Designing a nanobody against a BACON domain-containing protein

The target was a BACON domain-containing protein from Flavobacteriaceae, possibly just one domain of it.

Target sequence: MKKAHLILLIFTAILFSCSSEKVGDWDDNIELTQKEFQFTSSENSVIIKTNKEGWWINNVSLDGEMDYEETENSDGEFLIVVDEFTVEKISSKEIYVEMKSNPTNSDRVLKIGLQNGNYFDGVSITQSAK

Starting nanobody, numbered sequentially along the chain: QVQLVESGGGLVQTGGSLRLSCAASGRTDSIYAMGWFRQAPGKEREFVSSISWSRGARFYANSVKGRFTISRDNAKNTVYLQMNSLKAEDTAVYYCAAKDRHGLVSVRRQDYWYWGQGTQVTVSS

Predicted starting complex, target first:
Amino acid sequence: MKKAHLILLIFTAILFSCSSEKVGDWDDNIELTQKEFQFTSSENSVIIKTNKEGWWINNVSLDGEMDYEETENSDGEFLIVVDEFTVEKISSKEIYVEMKSNPTNSDRVLKIGLQNGNYFDGVSITQSAK
Amino acid sequence: QVQLVESGGGLVQTGGSLRLSCAASGRTDSIYAMGWFRQAPGKEREFVSSISWSRGARFYANSVKGRFTISRDNAKNTVYLQMNSLKAEDTAVYYCAAKDRHGLVSVRRQDYWYWGQGTQVTVSS
Repeated sequence: MKKAHLILLIFTAILFSCSSEKVGDWDDNIELTQKEFQFTSSENSVIIKTNKEGWWINNVSLDGEMDYEETENSDGEFLIVVDEFTVEKISSKEIYVEMKSNPTNSDRVLKIGLQNGNYFDGVSITQSAK
Repeated sequence: QVQLVESGGGLVQTGGSLRLSCAASGRTDSIYAMGWFRQAPGKEREFVSSISWSRGARFYANSVKGRFTISRDNAKNTVYLQMNSLKAEDTAVYYCAAKDRHGLVSVRRQDYWYWGQGTQVTVSS
């Protein structure tokens, strides 16, 4: 049986890249100016800045241990305080972070996740061992 | 399964201080966080402060930060709210709340499953 009409033909083509569009691949509506920070073992602080507004802090963790998680827009400024650090959203574009001195022999990593709509981003602050 | 009892409310002048207490009883091993909400007449209940049971992470609404301090005594299953520099706008019924849902520390009242009966705080000039 020989009816191999040429179906193949054109199929070609269009595999463009549909690959390009993934679920969750939204425009950056936060625009963090810096995402990684390094502190010495001493007490230190930083202001984390964004170029866009409308985002909120959706999680805060130290060495993978979560201290805060919020899945919906919490609106406004807030303050979280633990013995090791303070995180405060001080304006629509700024997060103040302070870490107390690290008394341990291990680096510790504070992570702060930001969300705006369905877009997610975040920062890491690594504080060196004493 | 969890009962919450507030105390320490009262009448105080502007600039004064009060300390609220909330004691938890019953199945307290299920508590992940405790906190305070307040409700002024004619207004919705709003978040004030909370503290996590694991690391003692403390959360404050903007309207109270720098003036109120939350703390806990795990041996007594009790949280405290130290309220300093009180203003007339702090007048409300203060409710203790607890949540048993792991992984979410939230400022939203619908995430809290257990509630006390409330204690009145009145700030007069």

Every structure and change in binding here came from a computational prediction, and none was measured.

Round 1. Judged against the starting nanobody, our first working design, Arg55→Met conferred diminished predicted binding. Arg55, in CDR2, had rested against the target's Glu65 and Asp67 and formed salt bridges with both, as well as with Glu84. With methionine there, the complex could not be modelled reliably. Methionine is long and flexible but uncharged, so this acidic cluster had probably lost a partner it needed. Arginine stayed.

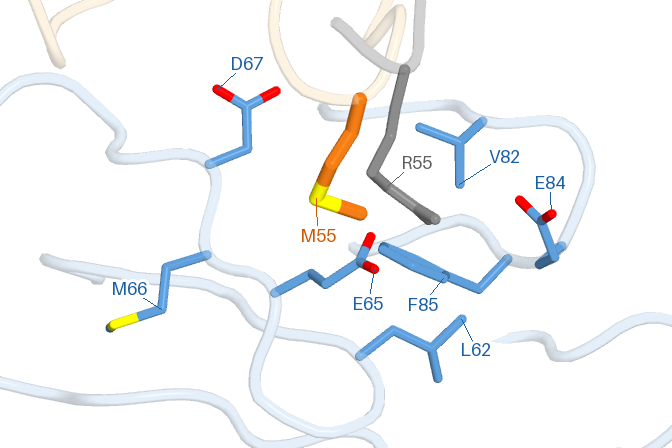
Arg55→Met beside target Glu65, Asp67 and Glu84, with the old side chain in gray, the new one in orange and the target's residues in blue. Dashes in these pictures mark polar contacts in a single prediction; some don't hold up in repeat predictions, and the text doesn't count them.

Round 2. Ala57→Tyr + Ser106→Ala, when placed in the working design, shifted predicted binding sharply for the worse. Ala57 in CDR2 had only grazed the target's Asp67, Ile80, Val81 and Val82, while Ser106 in CDR3 had hydrogen-bonded to its Glu70. The variant found no convincing way to dock. Tyrosine may have been too big for the space, and alanine had no hydroxyl to offer Glu70, but the two effects could not be separated. Both edits were dropped.

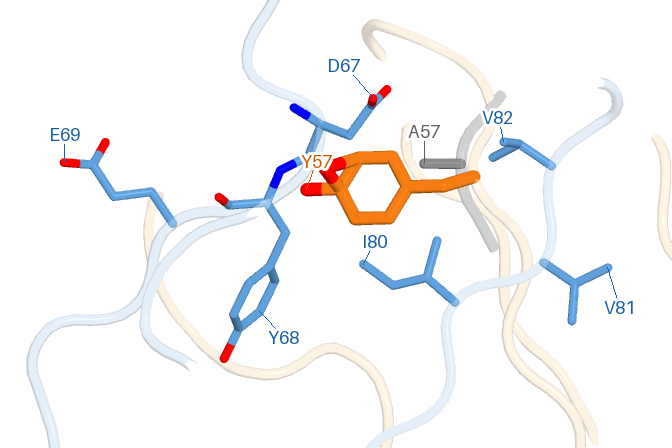
Ala57→Tyr among target Asp67, Ile80, Val81 and Val82.

Round 3. We compared Leu104→Ile with the working design, and the computed outcome was positive for binding. Leucine at this CDR3 position had leaned on the target's Glu69 alone. Isoleucine kept that contact and also reached Met66 and Tyr68, although the nanobody's Arg58 eased away from target Val81. The two side chains are the same size, but isoleucine branches closer to the backbone, and that shape seemed to suit the nonpolar surfaces along this target strand. The edit was carried forward.

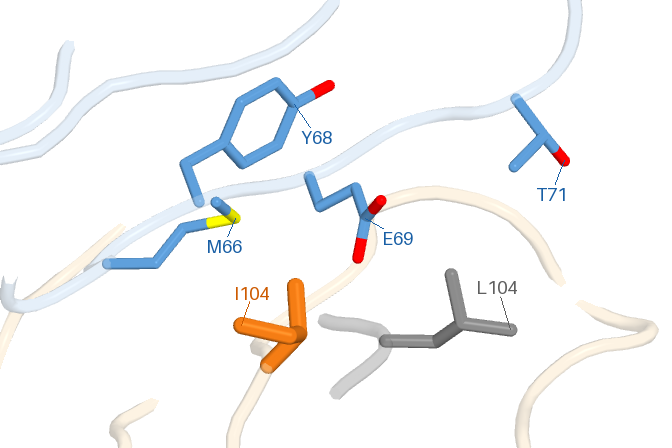
Leu104→Ile next to target Met66, Tyr68 and Glu69.

Round 4. With Phe59→Leu in place, the target was predicted to be engaged better than by the working design. Both side chains at this CDR2 position sat on the same hydrophobic patch, the target's Tyr68, Phe78 and Ile80, and the nanobody's Ser106 actually lost its hydrogen bond to Glu70. The contacts therefore did not explain the gain, though the smaller leucine may have settled into the patch more easily. Leu59 joined the working design.

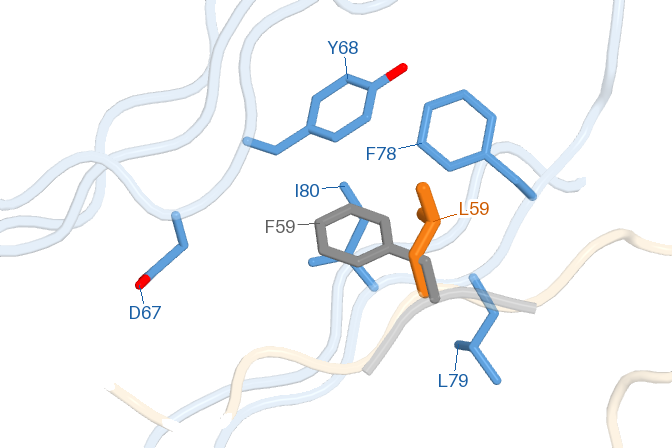
Phe59→Leu against target Tyr68, Phe78 and Ile80.

Round 5. The Arg58→Leu variant's modelled grip on the target was far looser than before. Arg58 in CDR2 had lain against the target's Val81 and made a backbone-to-backbone hydrogen bond with it. Leucine did both as well, so the contacts left the loss unexplained. One possibility was that a positive charge here helped against so acidic a target, even without a salt bridge. We kept arginine.

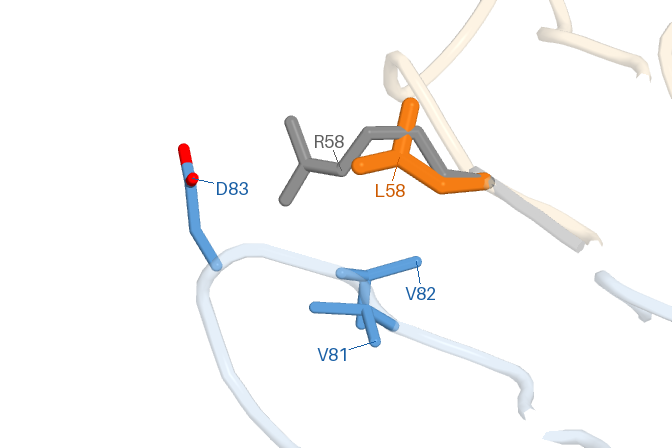
Arg58→Leu near target Val81, Val82 and Asp83.

Round 6. In the event of Arg108→Asn, the prediction went, affinity would stay about where it was. Arg108 in CDR3 had packed against the target's Glu70 and Glu72 and formed salt bridges with them, whereas the shorter, neutral asparagine hardly reached either. Those bridges apparently added little, perhaps because water competes well for charges near a target loop. The working design was left unchanged.

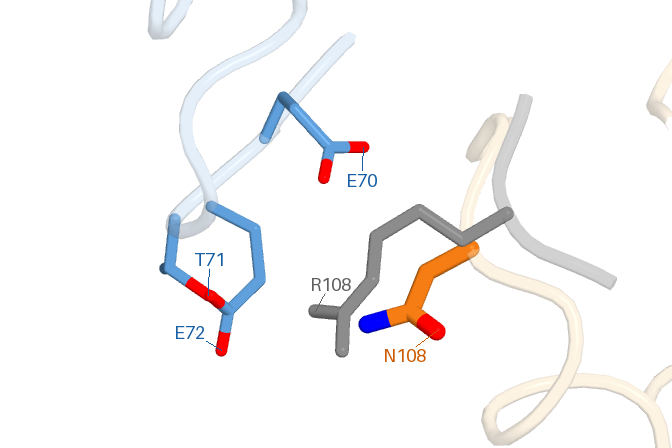
Arg108→Asn facing target Glu70, Thr71 and Glu72.

Round 7. Set against the working design, Arg58→Lys + Leu59→Asn conferred greatly diminished binding in the model. No dependable complex emerged to show what became of Arg58's hold on the target's Val81, or Leu59's on Tyr68, Phe78 and Ile80. Lysine preserved the charge, while asparagine put a polar amide on a greasy patch. That made asparagine the likelier culprit, although this round could not establish it. Neither edit was kept.

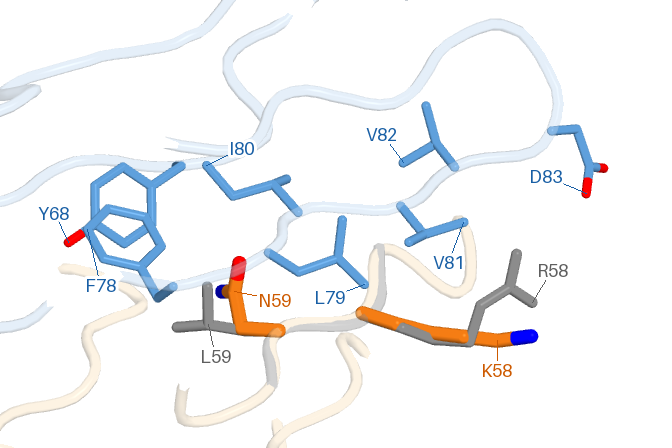
Arg58→Lys + Leu59→Asn, laid onto the earlier design's pose, near target Tyr68, Phe78, Ile80 and Val81.

Round 8. Arg101→His + Val107→Lys, placed in CDR3 of the working design, shifted predicted binding favorably. Position 101 made no lasting contact with the target before or after. Val107 had merely brushed the target's Tyr68, Glu70 and Ser74, but lysine laid its long chain on Tyr68 and hydrogen-bonded to Ser74. The nanobody's Val105 also gained a backbone-to-backbone hydrogen bond with target Asp67. The extra reach at 107 was a plausible explanation, but His101 could have acted through the shape of the loop. Both edits went forward.

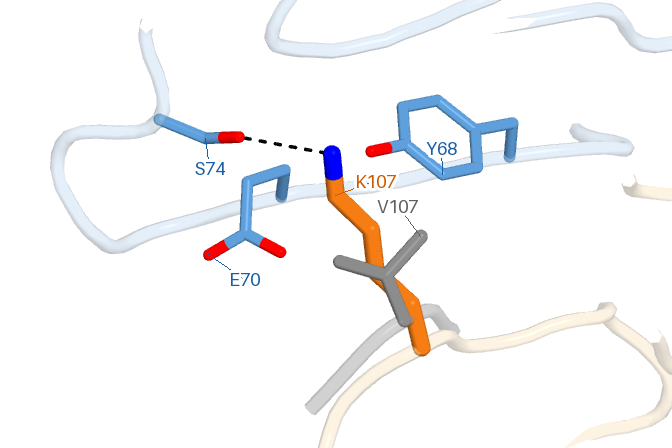
Val107→Lys beside target Tyr68, Glu70 and Ser74.

Round 9. For Leu59→Phe + Ile104→Met versus the working design, the computed outcome was strongly negative for binding. Phenylalanine added the target's Ile80 to the Tyr68 and Phe78 that leucine now touched. Methionine kept isoleucine's contact with Met66 but gave up the one with Asp67. Elsewhere in the nanobody, Arg55 stopped packing against target Glu65, Ala57 came off Asp67, and Val105 lost its backbone bond to Asp67. The hold on that whole strand seemed to have loosened, and either edit could have been responsible. We discarded both.

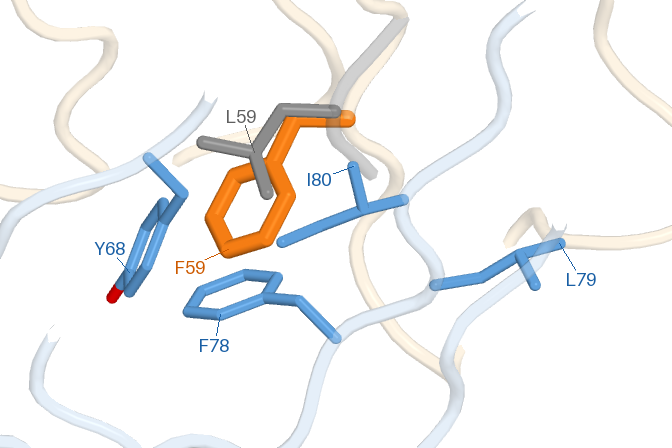
Leu59→Phe over target Tyr68, Phe78 and Ile80.

Round 10. With Arg55→Gly in place, the modelled nanobody engaged the target far worse than the working design did. Glycine left no side chain to meet the target's Glu65, Asp67 and Glu84, and the binding arrangement became uncertain. As with methionine, the missing salt bridges were a likely cause, and glycine may also have made CDR2 floppier. Arg55 remained.

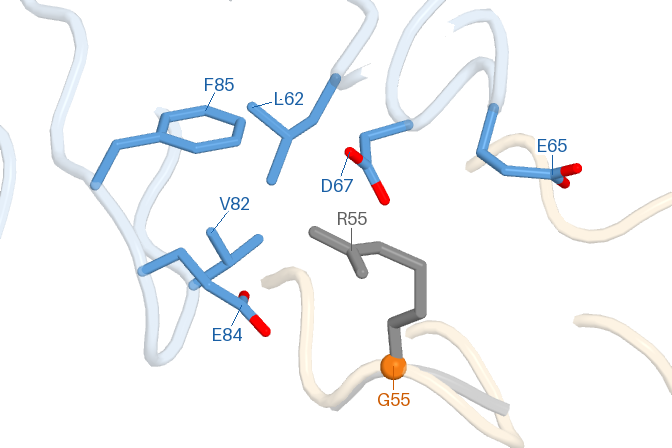
Arg55→Gly near target Glu65, Asp67 and Glu84.

Round 11. The Leu59→Trp variant's predicted grip was much looser than before. Leucine had nestled against the target's Tyr68 and Phe78, and with tryptophan no credible complex was found. Since tryptophan is also hydrophobic, the trouble was probably its bulk, which fitted the earlier preference for leucine over phenylalanine. The edit was set aside.

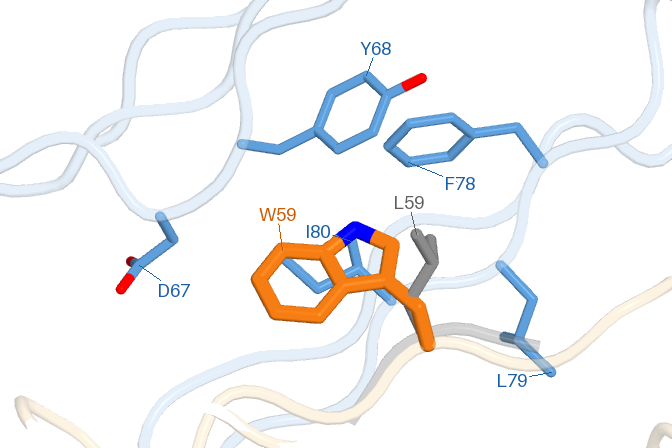
Leu59→Trp at target Tyr68, Phe78 and Ile80.

Round 12. Given Arg58→Lys + Lys107→Tyr, affinity for the target was expected to increase. Lys58 retained the backbone bond to the target's Val81 but no longer packed against it. Tyr107 stayed on target Tyr68, added Phe78, and traded the hydrogen bond to Ser74 for one to the backbone of Leu79. Around them, the nanobody's Ala57 settled onto target Ile80, Tyr60 onto Val81 and Ile104 onto Tyr68. In exchange, Leu59 left Phe78, and the hydrogen bonds from Val105 to Asp67 and from Arg108 to Thr71 were lost. A ring with a hydroxyl looked well suited to an aromatic patch beside an available backbone, though neither edit was tested alone. Lysine was evidently tolerable at 58, which pointed further toward asparagine in round 7. Both edits were adopted.

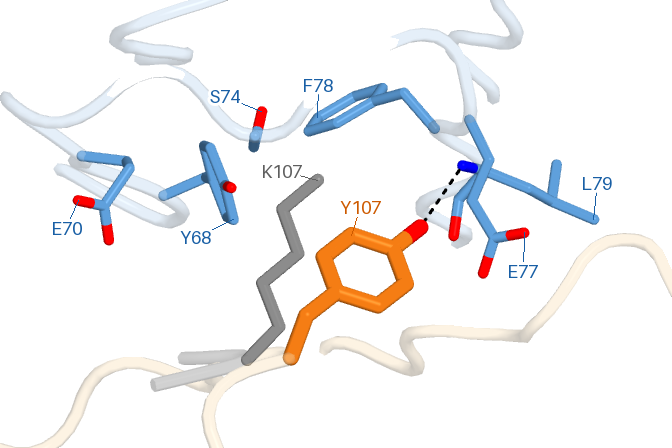
Lys107→Tyr among target Tyr68, Ser74, Phe78 and Leu79.

Round 13. Judged against the new working design, Arg55→Lys conferred much weaker predicted binding. Arginine had been lying against the target's Glu65 and Asp67 and forming salt bridges to Asp67 and Glu84. Lysine carried the same charge, yet gave no trustworthy complex. Charge alone was apparently not enough, and arginine's longer reach and broad guanidinium group may have been needed to span the acids. Arginine was retained.

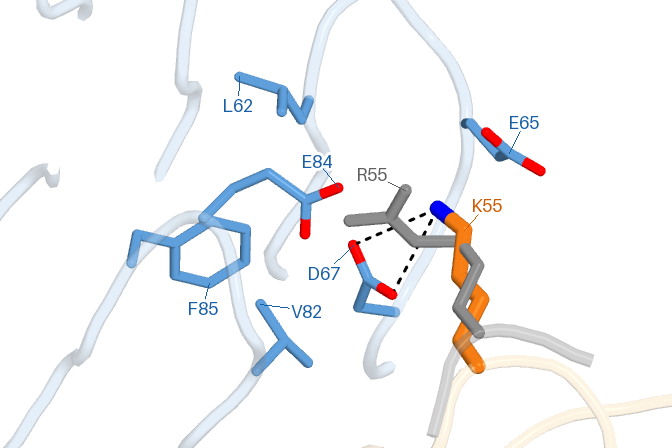
Arg55→Lys by target Glu65, Asp67 and Glu84.

Round 14. Leu59→Phe, placed by itself in the working design, shifted computed binding steeply downward. Leucine had been resting on the target's Tyr68 and Ile80, and with phenylalanine the model could not place the nanobody with any certainty. The starting design had accommodated this ring, so the penalty seemed to depend on its surroundings, perhaps because Tyr107 now shared the patch. Leucine stayed.

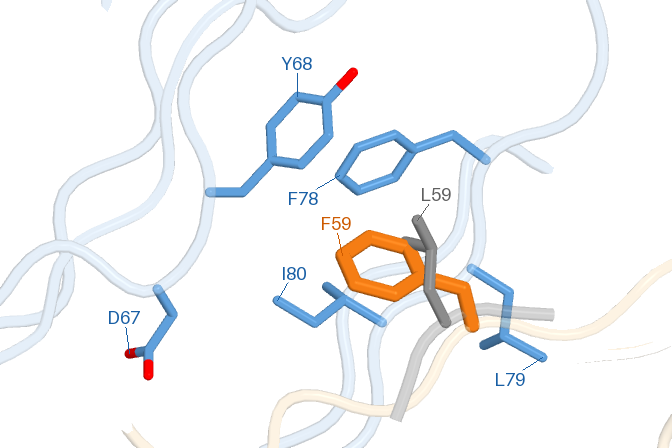
Leu59→Phe alongside target Tyr68, Phe78 and Ile80.

Round 15. When Arg55→Lys + His102→Tyr was compared with the working design, the computed outcome was heavily negative for binding. His102 in CDR3 had only skimmed the target's Glu69, while Arg55 had bridged Asp67 and Glu84. Again no reliable complex formed. Lys55 had done as much on its own, so all we learned about Tyr102 was that it did not rescue the variant. Neither edit was taken up.

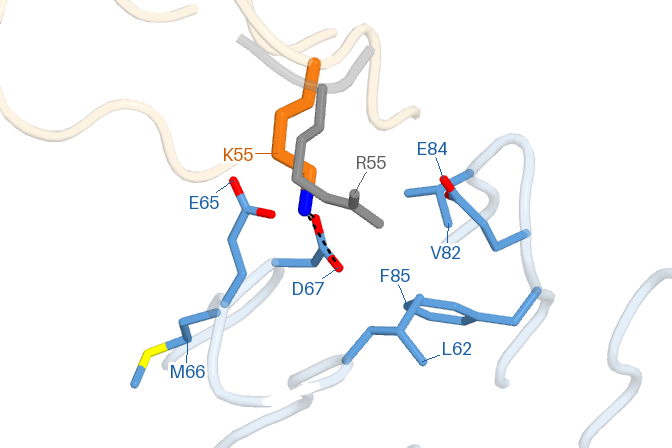
Arg55→Lys in front of target Glu65, Asp67 and Glu84.

The best design overall was the one from round 12, which differed from the start by Arg58→Lys + Phe59→Leu + Arg101→His + Leu104→Ile + Val107→Tyr. Its interface was modelled with confidence, and its predicted binding was far better than the starting nanobody's.

Final sequence: QVQLVESGGGLVQTGGSLRLSCAASGRTDSIYAMGWFRQAPGKEREFVSSISWSRGAKLYANSVKGRFTISRDNAKNTVYLQMNSLKAEDTAVYYCAAKDHHGIVSYRRQDYWYWGQGTQVTVSS

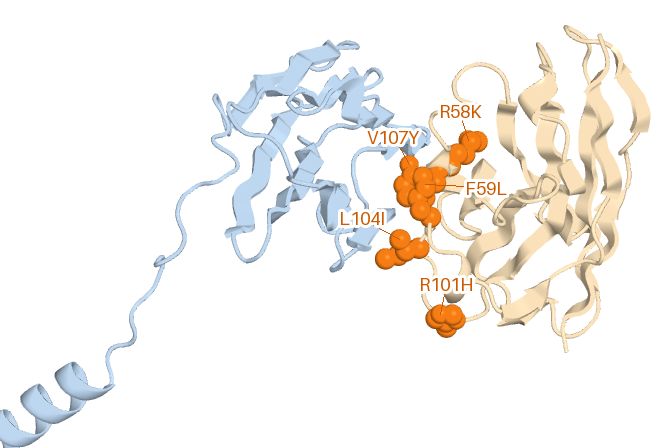
The whole final complex, with the target in pale blue, the nanobody in pale orange and the side chains that differ from the start as orange spheres.

So what did this target want from a binder? The predictions favored arginine at nanobody position 55, facing the target's Glu65, Asp67 and Glu84. They favored compact hydrophobic side chains, with leucine at 59 on target Tyr68 and Ile80, and isoleucine at 104 along Met66 to Glu69. The best design also had tyrosine at 107, on target Tyr68 and Phe78, and a positive residue at 58, although Tyr107 and Lys58 were only ever scored well as a pair.

Beneath those side chains, the backbones of nanobody residues 58 and 60 paired with the target strand at Val81 and Leu79. The framework's Asn62 touched target Glu77 and its Lys65 formed a salt bridge with Glu88, but neither was varied. The salt bridges from Arg108 appeared dispensable. The predictions argued against methionine, glycine or even lysine at 55, leucine at 58 and aromatic rings at 59. Less certainly, because these came only in paired edits, they also disfavored a polar residue at 59 and a bulky one at 57.